User: The target is the bacterial ribonuclease VapC: MAALLLDTCAVLWIANGEDVSQPCRQAVDEAAQNDEILISPITAWEIGTLVRKGRIALSMAPDAWFDAALALPGMRLAPMPPRTLIASAFLPGTPPTDPADRIIAATARAEGLVLVTRDKWLLSYGEEGHVRVLPC

The starting nanobody, numbered sequentially along its chain, is: QVQLVESGGGLVQPGGSLRLSCAASGFTISDYWMYWVRQAPGKGPEWLSHMSKNNGRTKYTDSVKGRFTISRDNAKNTLYLQMNSLKPDDTAVYYCVALAQIFSFKFYWGQGTQVTVSS

Modelled complex:
Amino acid sequence: MAALLLDTCAVLWIANGEDVSQPCRQAVDEAAQNDEILISPITAWEIGTLVRKGRIALSMAPDAWFDAALALPGMRLAPMPPRTLIASAFLPGTPPTDPADRIIAATARAEGLVLVTRDKWLLSYGEEGHVRVLPC
Amino acid sequence: QVQLVESGGGLVQPGGSLRLSCAASGFTISDYWMYWVRQAPGKGPEWLSHMSKNNGRTKYTDSVKGRFTISRDNAKNTLYLQMNSLKPDDTAVYYCVALAQIFSFKFYWGQGTQVTVSS
């Protein structure tokens, strides 16, 4: 069973209780039992930025919200060492242009993770074969 | 209806022990991820320990590892927290929390039981 990396929107869908596909739900449930669901530190930055810009509203302060997300079963923080950050600048193929998407893609590649996303740019990058993706 | 009722809190001296119980009704406890969470005055919730649904694997935060033990009794549908070597910093309201699945993000909380560690 492959370990999963949630993109920022996937963490938000979970928090909001949105419907997702059954294959996605099954994969997440299985990964949770093995402590193999990862969230990138860059997601914390994205959540804070979205709240500041008024793009989303949370039920609690962003730092408390992120702590609650990490309390979900099987969740852990993905590593984000300088080597991975540098690699995000040199991704092969036609990578996304957004810095956060690049860091998330580079993290999934470096750690051998399956990226859970609905983002069309990340899905397209997965179709090129440069990252494994699980559409939700 | 998912219901969780905590009991076993009280006043205890530093170094003492308590065992908290969480009686669950409306669901089978082994089908849920089960947590102990505490909230001390002026602090946010601290997620102390959980037991995974089905296989019963346990995890602990560093502040309680080695001192607290989560367990369950499936026949009684009850979750326990054995708390040893209690410190004044353990003073808090302790909550039993249940989660059926990750994608619901629906944590079901008990009403809490007060634990006070004081000389």

All structures and effects here come from computational predictions assessed at the interface, not from measurements. What does W33Q/S104I/F105M do in the first round?

Reply: It is predicted to destabilize the complex severely. In the starting design, Trp33 in CDR1 rests on the target's Ala32 and Pro73. In CDR3, Ser104 grazes target Ile14 and Gly17, while Phe105 covers Ala15, Ala69 and Leu72. The variant has no reliable pose. Losing two aromatic rings may cost too much nonpolar contact, but the mutations cannot be judged separately.

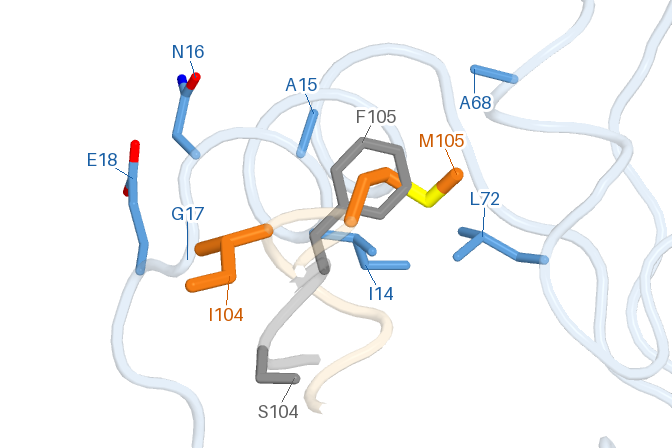
F105M and S104I, laid onto the earlier pose near target Ile14, Ala15 and Leu72, with old side chains gray, new ones orange and target residues blue. Only one of the repeated predictions is pictured each time, with dashes for its possible hydrogen bonds; the discussion ignores those that don't recur across predictions.

User: What about F105V/F107Y?

Reply: Against the baseline, the starting design, this is predicted to be strongly destabilizing. Both CDR3 phenylalanines touch the target's Leu72, and with them replaced, no convincing pose emerges. Valine's shorter reach or tyrosine's hydroxyl could be responsible.

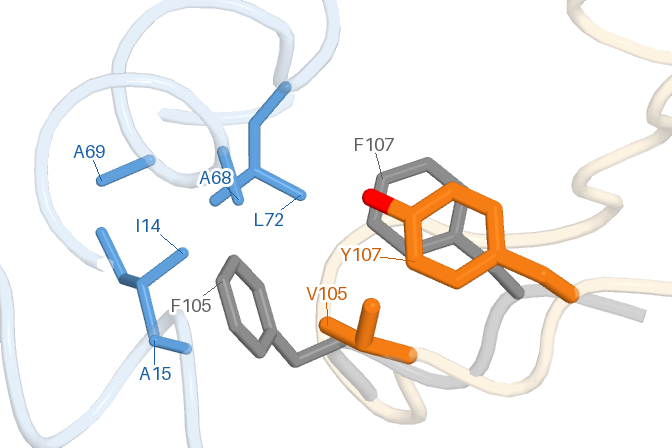
F105V and F107Y near target Ala15, Ala69 and Leu72.

User: And S104N/F105P?

Reply: This pair is predicted to stabilize the complex and becomes the baseline. Where Ser104 only brushed the target, Asn104 lies against its Asn16 and Gly17 and forms a backbone-to-backbone hydrogen bond with its Ile14. Pro105 gives up target Ala69 but keeps Ala15 and Leu72. Proline restricts the backbone and may shape CDR3 for that bond, though neither mutation is tested alone.

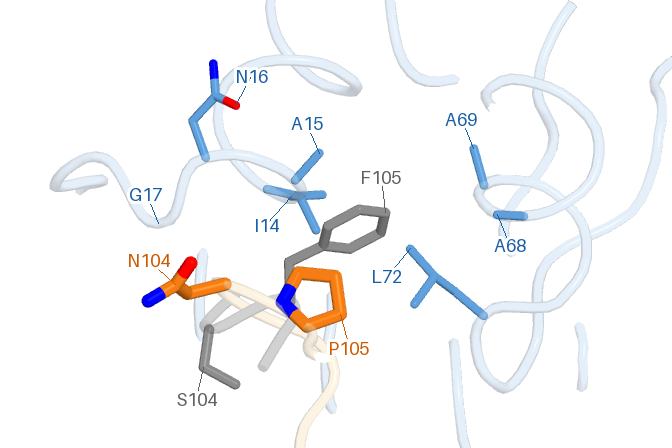
S104N and F105P near target Ile14, Ala15, Gly17 and Leu72.

User: How does W33F fare?

Reply: It is predicted to destabilize the complex, so Trp33 stays. In this baseline the tryptophan touches only target Pro73, whereas phenylalanine also reaches Ala32 and Gln33. The binder's Ser52 gains a hydrogen bond to the target's Gln33 backbone, but its Arg57 loses one there, along with a salt bridge to target Asp35. Binder Tyr35 also trades packing on target Ala71 for Pro73. These losses may outweigh the gains.

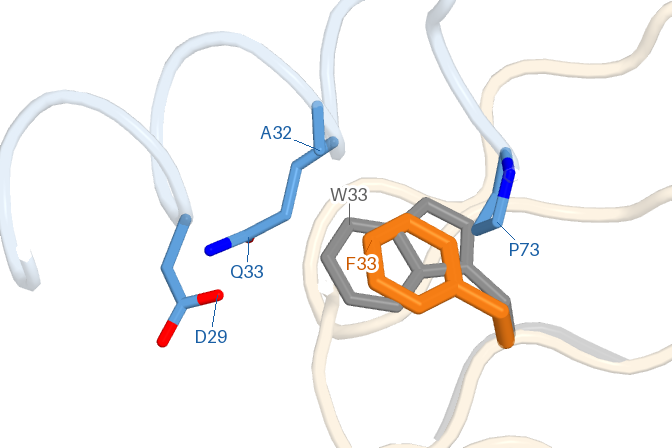
W33F near target Ala32, Gln33 and Pro73, with the old binder laid onto the new pose.

User: What happens with F103L/P105A?

Reply: A large destabilization is predicted. The binder's Phe103, in CDR3, sits against target Ile14, Val20, Arg25 and Val28, and Pro105 meets Ala15 and Leu72. The variant cannot be placed with confidence, perhaps because leucine fills that largely nonpolar patch less well or alanine loosens the loop.

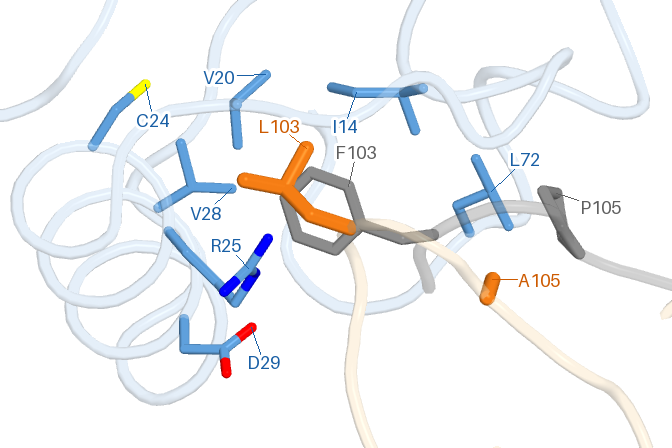
F103L and P105A near target Ile14, Val20, Val28 and Leu72.

User: And the charge reversal K106E?

Reply: Predicted stability is essentially unchanged, and Lys106 is kept. Neither side chain at this CDR3 position makes a lasting contact with the target, which probably explains the indifference to charge.

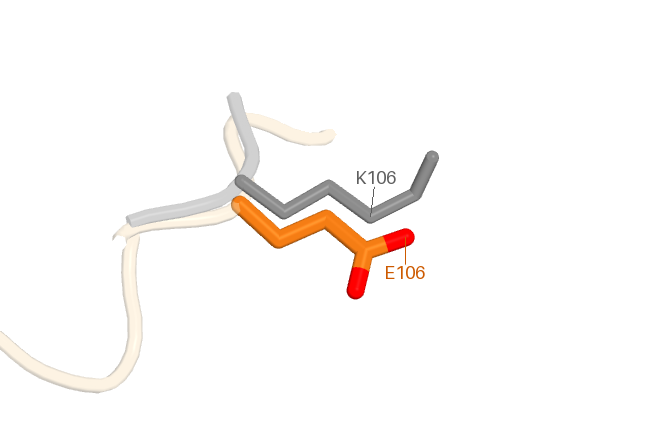
K106E, with no target residue close enough to be drawn.

User: What does I29V/W33F/F107W do?

Reply: Together these are predicted to stabilize the complex, and all three enter the baseline. Binder position 29, in CDR1, has no consistent target contact before or after, and Phe33 simply takes over the contact with target Pro73. Trp107 keeps target Leu72 and adds Ala71. Its larger ring is a plausible source of the gain, since W33F alone was unfavorable, but F107W is not isolated.

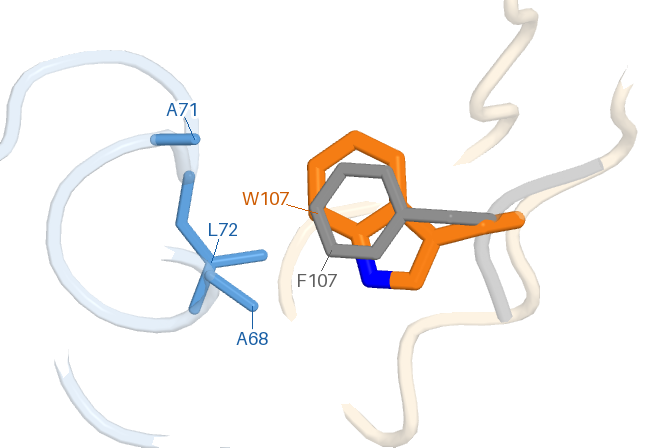
F107W near target Ala68, Ala71 and Leu72.

User: How about F103Q?

Reply: This single mutation is predicted to destabilize the complex greatly. Glutamine hydrogen-bonds to the target's Asp29 but abandons Ile14, Val20, Arg25 and Val28. The binder's Ile102 gains target Leu72, while its framework Trp47 loses Ala68. A polar bond apparently cannot repay the loss of a ring buried against nonpolar surface.

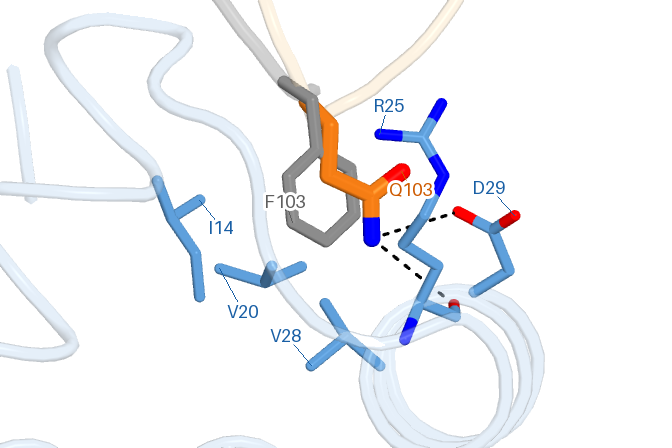
F103Q near target Ile14, Val20, Arg25, Val28 and Asp29.

User: And S52N?

Reply: It is predicted to leave stability about the same, so the baseline stands. Ser52, in CDR2, has no persistent target contact, and asparagine only skims the target's Pro73, probably too lightly to matter.

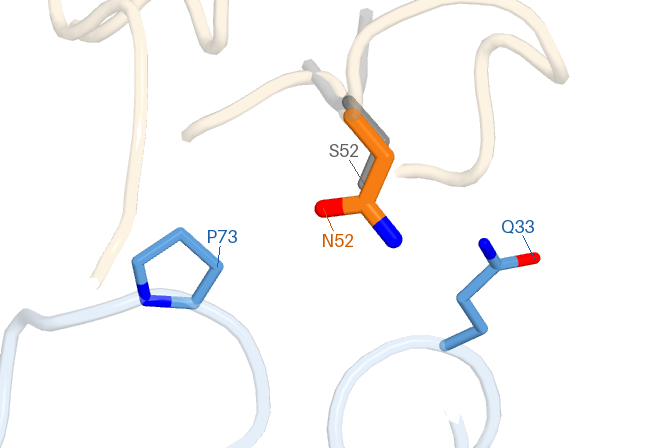
S52N near target Gln33 and Pro73.

User: What comes of K59H/F103M/P105L?

Reply: The complex is predicted to be far less stable. In CDR2, His59 still touches target Asp35 but lacks lysine's salt bridge. Met103 loses target Val20, although it reaches Asp29 and makes backbone hydrogen bonds involving that residue and Arg25. Leu105 only grazes the surface that proline rested on. The binder shifts, gaining contacts through Phe33 and Ser52 but losing its hydrogen bonds from Arg57 to target Gln33 and from Asn104 to target Ile14. No one mutation can be blamed.

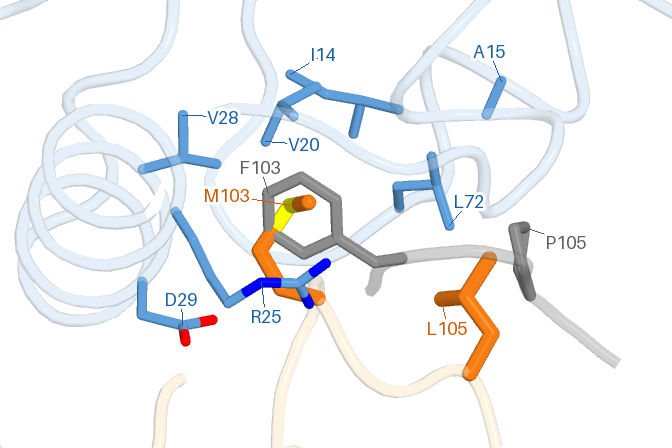
F103M and P105L near target Ile14, Arg25, Val28 and Leu72.

User: What about F33L?

Reply: It is predicted to destabilize the complex sharply. The binder's Phe33 lies on target Pro73, and leucine leaves no dependable pose. Flat aromatic rings stack well against proline, which a branched aliphatic side chain may fail to mimic.

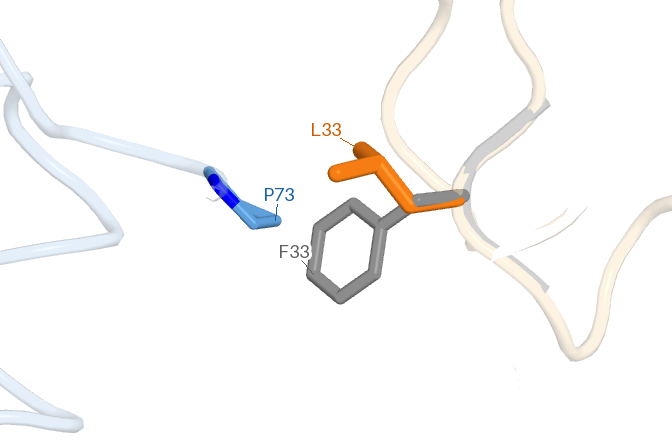
F33L, laid onto the earlier pose near target Pro73.

User: And Y35F/F103W/P105A?

Reply: These are predicted to be heavily destabilizing. Without its hydroxyl, binder residue 35 in CDR1 loses the hydrogen bond to the target's Ala71 backbone and meets Pro73 instead. Trp103 keeps target Ile14 and Arg25 but not Val20 or Val28, and Ala105 makes no steady contact. The pose moves, breaking the backbone-directed bonds of binder Arg57 and Asn104. Tryptophan may be too bulky here, though the other mutations cloud that reading.

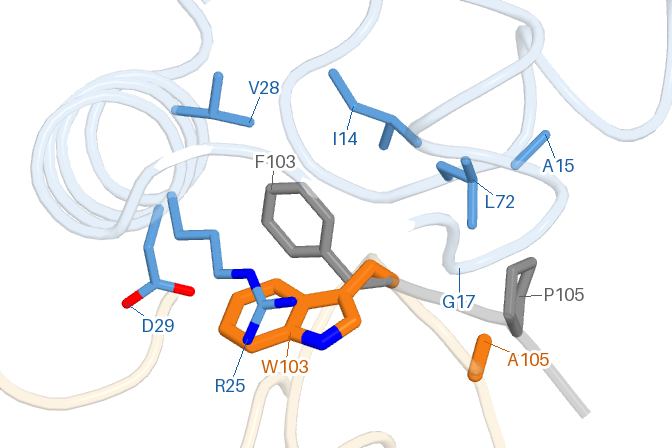
F103W and P105A near target Ile14, Arg25, Val28 and Leu72.

User: How does Y35S/I102T do?

Reply: The prediction is a major destabilization. The binder's Tyr35 both touches and hydrogen-bonds to target Ala71, and Ile102 leans on Pro73. With smaller, polar replacements, no credible pose is found. Serine is probably too short to reproduce the bond, and threonine offers less nonpolar surface.

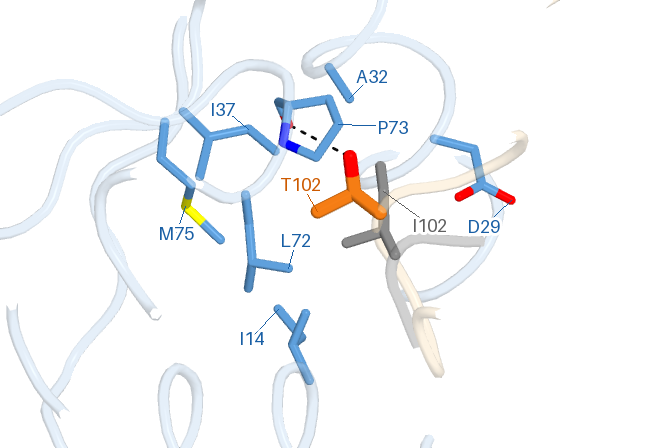
I102T near target Ala32, Leu72 and Pro73.

User: What about F33R/K59P/N104Y?

Reply: It is predicted to destabilize the complex drastically. The replaced residues provide the ring on target Pro73, a salt bridge to Asp35 and the backbone bond to Ile14. The variant's placement is too uncertain to show which change matters most.

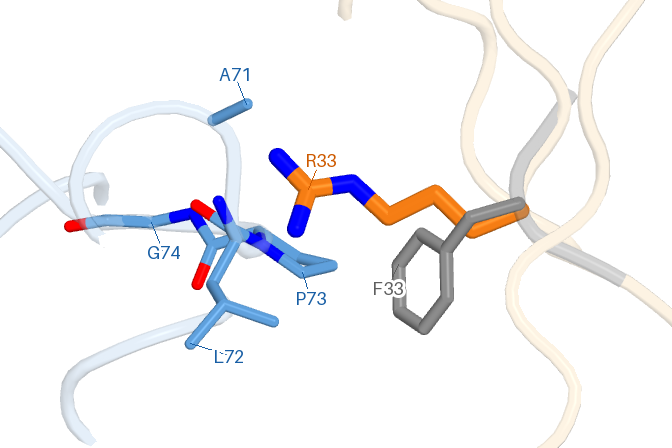
F33R, laid onto the earlier pose near target Ala71, Leu72 and Pro73.

User: And F33Y?

Reply: Tyrosine is predicted to stabilize the complex and joins the baseline. It rests on target Pro73 just as phenylalanine does, with no new hydrogen bond, so the contacts do not explain the gain.

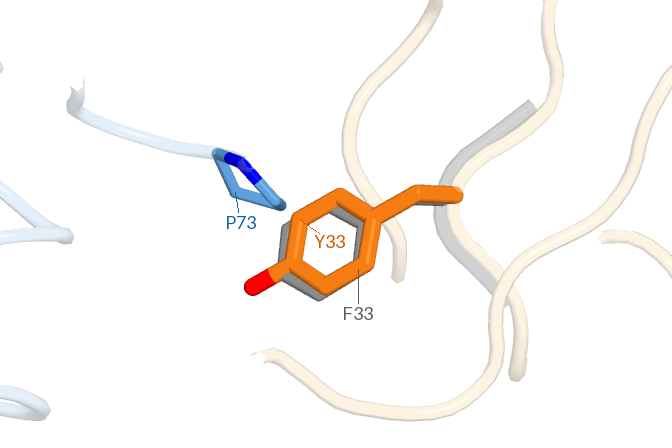
F33Y near target Pro73.

User: What does Y33E/N104I do?

Reply: The pair is predicted to destabilize the complex and is not kept. Glu33 still touches target Pro73, but without a ring. Ile104 retains target Gly17 but loses the backbone bond to Ile14, and the binder's Arg57 loses its bond to target Gln33. Since any residue at 104 has a backbone, that first loss suggests a change in how the loop sits.

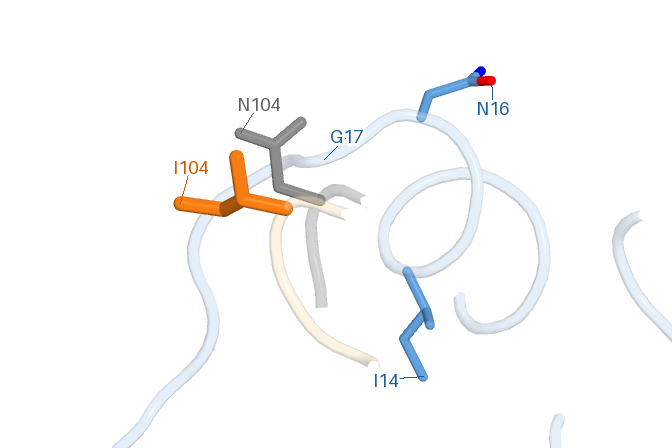
N104I near target Ile14, Asn16 and Gly17.

User: Which design is best overall?

Reply: The one carrying I29V/W33Y/S104N/F105P/F107W. It is predicted to form a far more stable complex than the start, with moderate confidence in the modelled interface.

Its sequence is: QVQLVESGGGLVQPGGSLRLSCAASGFTVSDYYMYWVRQAPGKGPEWLSHMSKNNGRTKYTDSVKGRFTISRDNAKNTLYLQMNSLKPDDTAVYYCVALAQIFNPKWYWGQGTQVTVSS

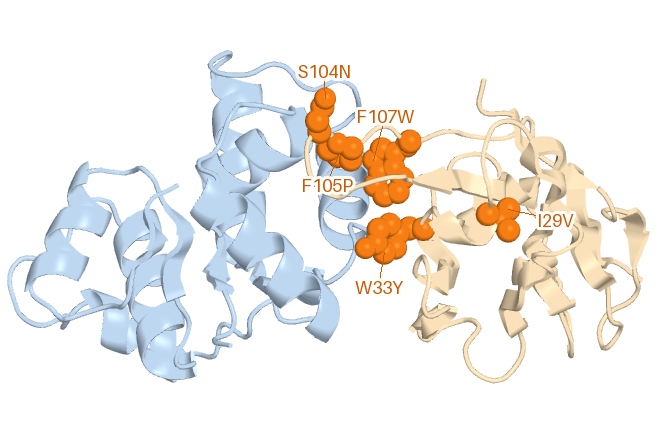
The whole final complex, with the target pale blue, the binder pale orange and side chains that differ from the start as orange spheres.

User: What does this target want from a binder?

Reply: The predictions favor nonpolar packing on two patches, supported by hydrogen bonds to the target's backbone. On the first, binder Phe103 covers target Ile14, Val20, Arg25 and Val28, with Asn104 bonded to the Ile14 backbone and Pro105 bridging Ala15 and Leu72.

On the second, target Pro73 takes an aromatic ring at binder position 33, preferably tyrosine, alongside binder Leu99 and Ile102. Target Ala71 takes a hydrogen bond from binder Tyr35 and packing from Trp47 and Trp107. Nearby, the binder's positively charged Arg57 and Lys59 pair with target Asp35, and Arg57 also bonds to the target's Gln33 backbone.

The predictions argue against a polar residue at binder position 103 or leucine at 33, each costly alone. Other replacements at 103, and changes to Tyr35, Lys59, Ile102, Asn104 or Pro105, fare poorly too, though only tested in combinations. Binder positions 52 and 106 tolerate the mutations tried but gain nothing from them.